# A minibinder against a Bacteroidota histidine kinase/HSP90-like ATPase domain

The binder covers a largely helical surface of its target, a histidine kinase/HSP90-like ATPase domain-containing protein from a Bacteroidota bacterium. Aromatic and aliphatic side chains lie there among acidic and basic ones. The 75-residue starting design meets them with its first and third helices and its tail. All structures and binding effects described here come from computation, not experiment.

Target sequence: MLFFSYFDSLMENREAIIDFEGSISFETMERLLNQLKSAWQFNALRKPVRKRVYGTVVESIDNIFKYATPYKDTNRELQRHPQIQVKEQEGRFIVSAGNLILKDQVDDLKYKLNRINKMDDQALKSLYEEVINREASDEDRGAGLGLITMAMRTDENIRYEFESAGPVHSYFTMHITIKE

Starting binder: DDDDDDVDEFEKFLKKNAKNLPDDVKEKFKKVLKKYKKERKKVKKSGDPEEYEKLKKEMMREVIRLKAINFDQQY

Structure prediction before any mutation:
Amino acid sequence: MLFFSYFDSLMENREAIIDFEGSISFETMERLLNQLKSAWQFNALRKPVRKRVYGTVVESIDNIFKYATPYKDTNRELQRHPQIQVKEQEGRFIVSAGNLILKDQVDDLKYKLNRINKMDDQALKSLYEEVINREASDEDRGAGLGLITMAMRTDENIRYEFESAGPVHSYFTMHITIKE
Amino acid sequence: DDDDDDVDEFEKFLKKNAKNLPDDVKEKFKKVLKKYKKERKKVKKSGDPEEYEKLKKEMMREVIRLKAINFDQQY
């Protein structure tokens, strides 16, 4: 196992396009997106696949801001920063993102993700159209639409994890796989 | 002036990223920027850190939307 783990580490270094942990400012976001656009692995993709990868990264960053903990709950209990990672691995791009959420949000997110993972392409398209028509009336809408959009981009079920991060927070991680 | 570094950074970023967009989209972002400048002054006067973080999140999400639009224009 030690040799296998060492070998995996070497391969992952070669495959990591973005591997960032920290607060995301305007400047950092621009650097990450430019880093993606400059990567030879990204530029080797067919145009439709490039759009899906880029859109997934943009949506992942948006989700980090959407679910960010209110100022009053900042950093005093926990120092878990947002994370975003893009890896290319044997014909797959894997976009991974993580951030703190309130534990109150966990059951709702589990429900939505499990539901979306069971939908085929036609069901996802129908749900997208239903939600976008409803959300034209504004308010508090993006949470549903963002997950649906990611489900439409992924080539495999969205993988996700929740890890307790103190009495009121959980660390939420999501993985989106896009085949080249 | 120094107190508005976050708004200045946002404005600079929007101008840079909006330069290749249609004029009507540029005008929408100019209106958004004007709104956020006004709200930033109000939040600064109140001193409410939660309102400041909410405003920063809204500004960042507008930038994200602009990046998505700009990328789609290339393809």

Each mutant is made from, and compared with, the best design so far, called the parent.

## 1. F10A

Binder Phe10, in helix 1, rests against target Phe26. The predicted outcome of F10A is no real change in binding, and the parent stays. Ala10 makes no lasting contact, and binder Phe13 leaves target Phe26 and Glu30. New packing by helix 3 on target Met29, Val58 and Phe65 may compensate.

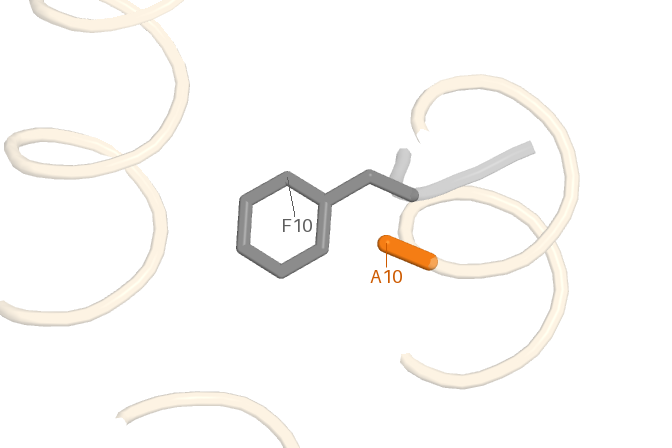
F10A, with the old binder laid onto the new pose, the old side chain gray and the new orange; target residues, blue in close-ups, are too distant to appear here. Each close-up shows one of several predicted models, with close polar atoms joined by dashes; the text follows the consensus of the predictions, so the two can differ.

## 2. E50V, K57R, R61L and F71W

In binder helix 3, Glu50 and Arg61 form salt bridges with target Lys72 and Asp62, respectively. Binder Lys57 hydrogen-bonds to the backbone of target Ala68, and binder Phe71 lies among target Lys37, Phe42, Lys51 and Tyr54. For this combination, predicted binding is lower, and it is dropped. The mutant cannot be placed reliably on the target. Removing the salt-bridging charges may matter, but no single mutation can be blamed.

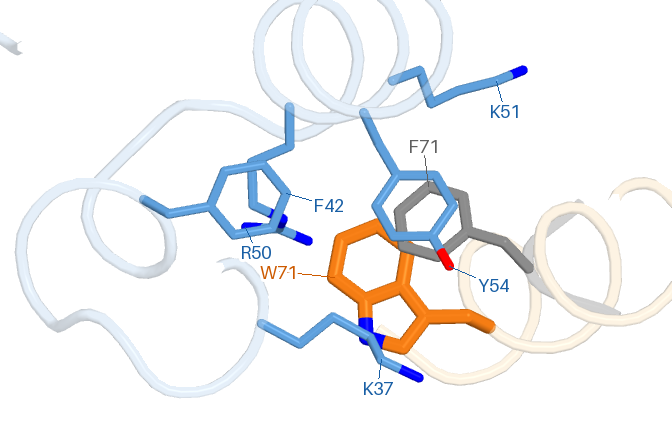
F71W with target Lys37, Phe42, Arg50, Lys51 and Tyr54.

## 3. K16A, E50A, R61A and F71M

Binder Lys16, in helix 1, only grazes target Glu30; the other mutations replace the same salt-bridging residues and the ring beside target Tyr54. Provided all four are present, the binder's hold is expected to loosen, so the parent remains. No dependable model of the complex emerges, and the cost of the lost charges cannot be separated from that of the lost ring.

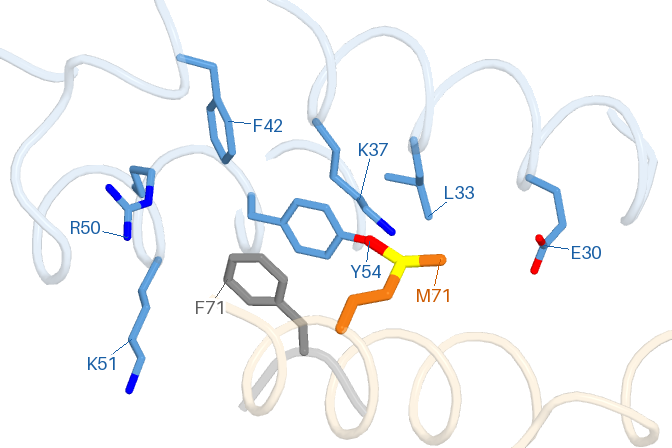
F71M with nearby target residues, including Lys37, Phe42, Lys51 and Tyr54.

## 4. Y75N

The binder's terminal Tyr75 lies against target Lys47, Arg50 and Lys51 and hydrogen-bonds to that arginine. In terms of predicted binding, Y75N is an improvement over the parent, and it is carried forward. Asn75 makes only a backbone hydrogen bond with target Lys47. The contacts do not explain the gain, though a small polar residue may be easier to accommodate beside this charged patch.

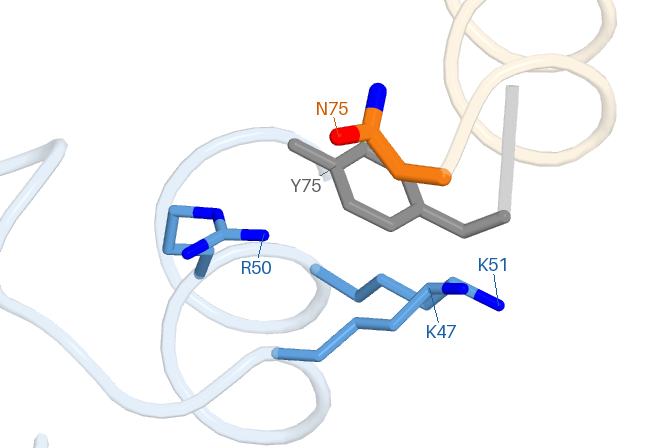
Y75N with target Lys47, Arg50 and Lys51.

## 5. I64K

Binder Ile64, in helix 3, nestles against target Met29, Val58, Ile61 and Asp62. Grafting I64K onto the parent greatly loosens its predicted grip, and the mutation is discarded. The mutant's position on the target is uncertain. A likely cause is the cost of stripping water from a charged amine to bury it among mostly nonpolar side chains.

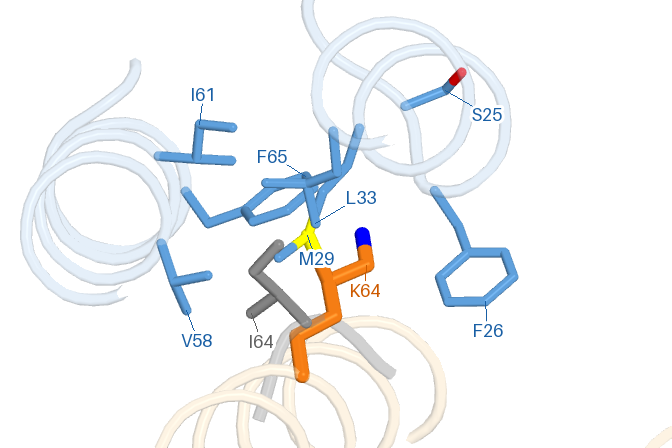
I64K with target residues including Met29, Leu33, Val58 and Ile61.

## 6. R61K

Binder Arg61 lies along target Asp62, Phe65 and Lys66, forming a salt bridge with the aspartate. R61K gives a far worse binder by prediction and is not kept. No trustworthy bound arrangement is found. Since lysine preserves the charge, arginine's reach and flat, hydrogen-bonding guanidinium group probably matter here.

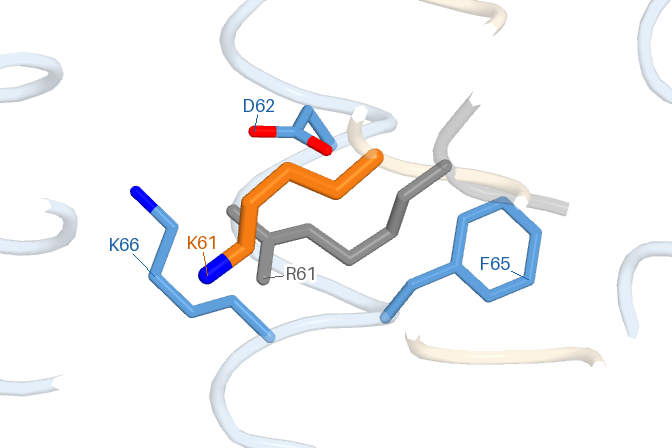
R61K, laid onto the parent's pose, with target Asp62, Phe65 and Lys66.

## 7. E53V

Binder Glu53, in helix 3, has no persistent partner on the target. The computed outcome of E53V is a loss of binding, so glutamate stays. The complex is not modelled with confidence, and the contacts offer no explanation. Valine's β-branched shape, which suits helices poorly, is one possibility.

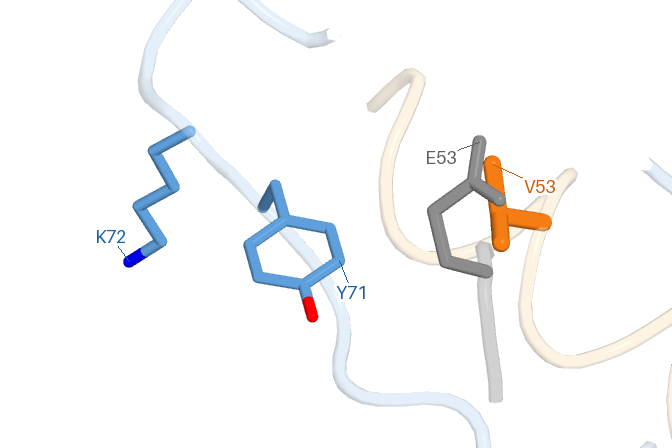
E53V with target Tyr71 and Lys72.

## 8. F13W

Binder Phe13, in helix 1, touches target Phe26, Glu27 and Glu30. For F13W, predicted binding is much higher, and this mutant becomes the parent. Trp13 still packs against target Phe26 and Glu30 and adds a hydrogen bond to the glutamate. Binder Asp6 also settles against target Ser25 and Phe26, hydrogen-bonding to the latter's backbone.

Some contacts lapse, including a salt bridge from binder Lys16 to target Glu30. The indole plausibly outweighs these losses by offering both a broad aromatic face and an NH donor where the target has a ring beside a carboxylate.

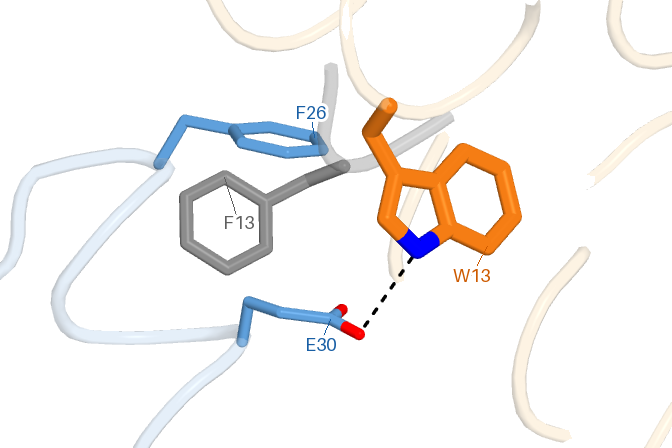
F13W, with the old binder laid onto the new pose, beside target Phe26 and Glu30.

## 9. P49F

Binder Pro49, early in helix 3, makes no sustained contact with the target. With P49F present, the binder's hold is expected to stay about the same, and the parent is retained. Phe49 also finds no stable partner, which suggests that the added ring lies too far out to contribute.

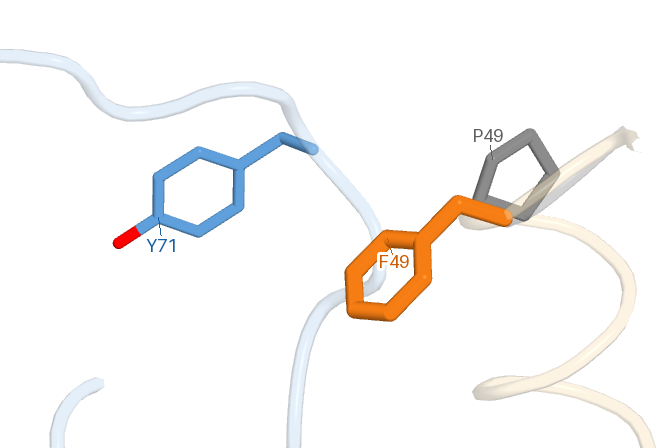
P49F with target Tyr71.

## 10. D6E, K57P, K67E and D72T

Binder Asp6 contacts target Ser25 and Phe26, and binder Lys57 touches target Ala68. Farther along helix 3, Lys67 leans on target Met29 and pairs with target Glu30, while binder Asp72 brushes target Lys51. In terms of modelled binding, this set is a step backward and is left behind.

Glu6 keeps the hydrogen bond to target Phe26 but loses the packing there. Pro57 meets target Phe65, Glu67 turns to target Lys37 and Tyr54, and Thr72 remains marginal. A proline within the helix and the lost bridge to target Glu30 are both plausible costs, but neither is isolated.

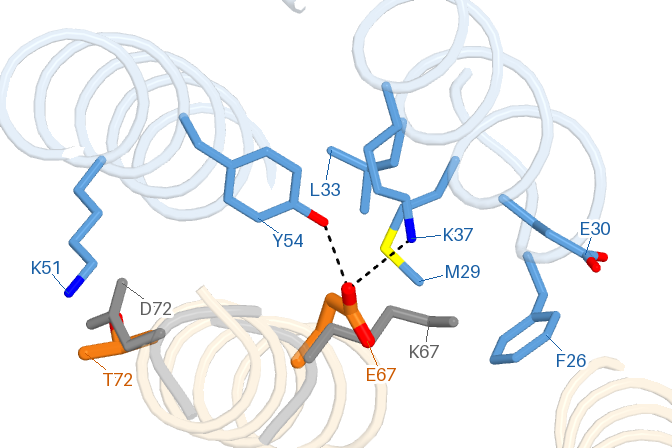
K67E and D72T with target residues including Glu30, Lys37, Lys51 and Tyr54.

## 11. K57H, R61K, K67R and D72E

Binder Arg61 and Lys67 form salt bridges with target Asp62 and Glu30, while binder Lys57 and Asp72 adjoin target Ala68 and Lys51. Grafting these mutations onto the parent loosens its predicted grip, and none is kept.

His57 packs against target Phe65 and hydrogen-bonds to target Thr69, while Glu72 stays peripheral. Arg67 retains its salt bridge but approaches the like charge of target Lys37. Lys61 touches target Asp62 without a salt bridge, making it the leading suspect, given the earlier result for R61K alone.

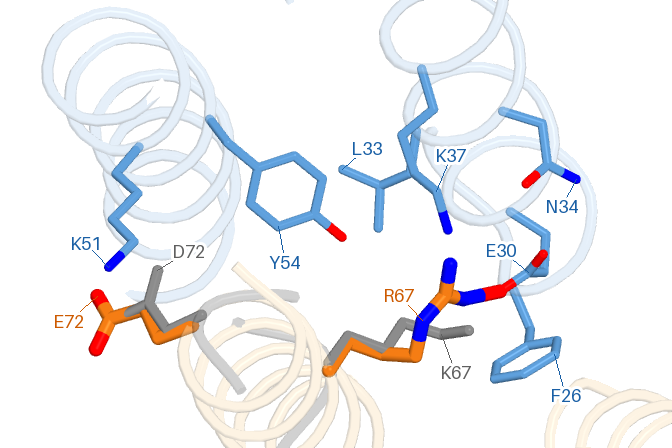
K67R and D72E with target residues including Glu30, Lys37 and Lys51.

## 12. E50A

In the current parent, binder Glu50 rests on target Pro70. E50A brings no appreciable change in computed binding and is not adopted. Ala50 only skims target Pro70 and Tyr71, so the glutamate's packing at this edge appears to contribute little.

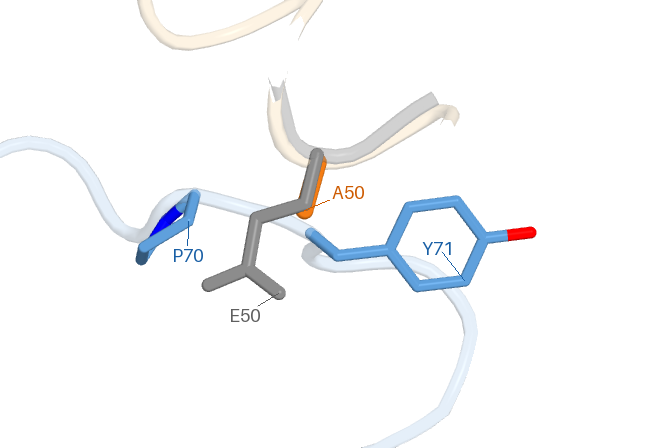
E50A with target Pro70 and Tyr71.

## 13. F71W

Binder Phe71 sits among target Lys37, Phe42, Lys51 and Tyr54. The predicted outcome of F71W is essentially unchanged binding, and phenylalanine stays. Trp71 keeps those neighbours and reaches target Arg50. Binder Asp72 gains a salt bridge with target Lys51, and binder Asn75 a backbone hydrogen bond with target Lys47. The site seems to accept either ring, and the added contacts bring no evident benefit.

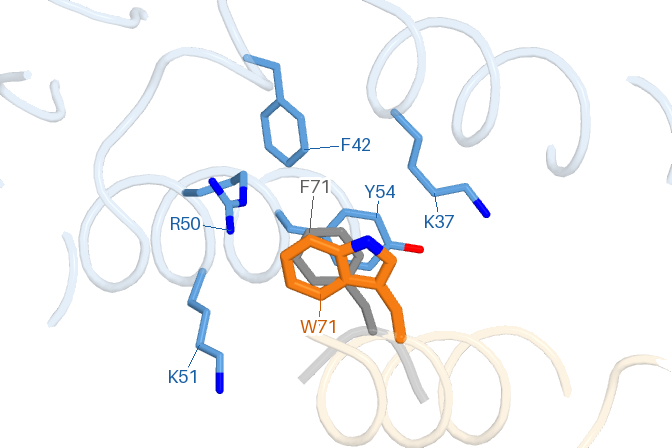
F71W with target Lys37, Phe42, Arg50, Lys51 and Tyr54.

## 14. I64F

Binder Ile64 now contacts target Met29, Val58 and Ile61. For I64F, modelled binding is lower, and isoleucine is retained. Phe64 keeps target Met29 but trades Val58 and Ile61 for target Phe26, Glu30 and Leu33. Earlier in helix 3, contacts with target Ala68 and Pro70 disappear. The ring probably fits the isoleucine's niche poorly and shifts the helix, so nonpolar character alone seems insufficient.

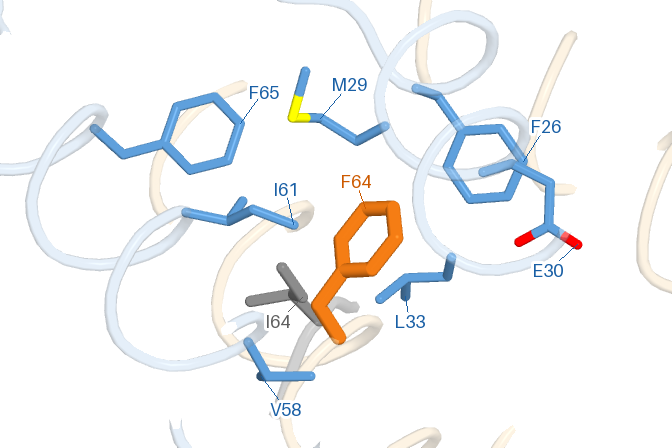
I64F with target residues including Phe26, Met29, Leu33, Val58 and Ile61.

## 15. E53F, K57Q, E58Q and R65H

In binder helix 3, Glu53 now touches target Tyr71 and Lys57 touches target Ala68; binder Glu58 and Arg65 have no regular partners. Provided these mutations are present together, the binder's hold is predicted to tighten, and all are carried forward.

Phe53 spreads over target Ala68, Thr69, Pro70 and Asp73, and Gln57 lies against target Phe65 and Ala68. His65 hydrogen-bonds to target Glu59 and touches target Asp62, while Gln58 remains unengaged. Broader packing and the new hydrogen bond may both help, but the gain belongs to the group.

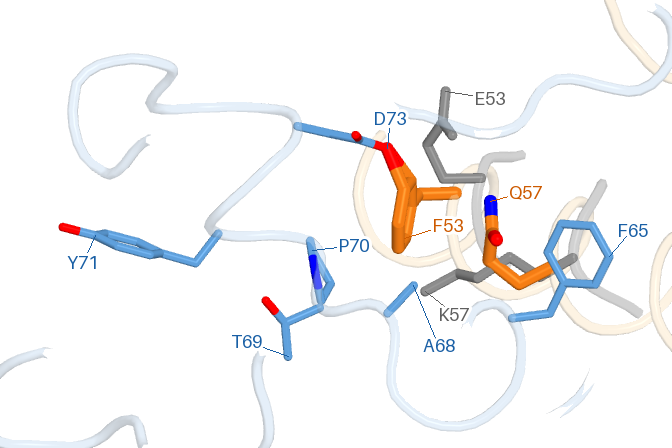
E53F and K57Q with target residues including Phe65, Ala68, Thr69, Pro70 and Asp73.

## What the target wants from a binder

The best design carries F13W, E53F, K57Q, E58Q, R65H and Y75N, and is predicted to bind far better than the starting design.

Final binder: DDDDDDVDEFEKWLKKNAKNLPDDVKEKFKKVLKKYKKERKKVKKSGDPEEYFKLKQQMMREVIHLKAINFDQQN

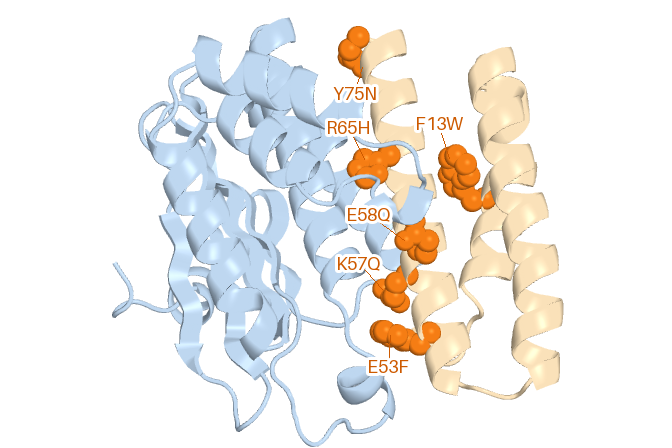
The final complex, with the target pale blue, the binder pale orange and side chains that differ from the start as orange spheres.

The predictions favor an interface built on binder positions 13, 61 and 64. Tryptophan at 13 covers target Phe26 while hydrogen-bonding to target Glu30. Arginine at 61 pairs with target Asp62, and isoleucine at 64 fits against target Met29, Val58 and Ile61.

Around this core, they favor asparagine over tyrosine at binder position 75 and, as a set, Phe53, Gln57, Gln58 and His65. Position 71 accepts phenylalanine or tryptophan. Binder Lys67 pairs with target Glu30, although its contribution is never isolated. The single mutations at binder positions 10, 49 and 50 make little predicted difference.

The predictions disfavor lysine or phenylalanine at 64, lysine at 61 and valine at 53. At the core of this interface, matching charge or hydrophobicity appears to be insufficient unless the side chain's shape also fits.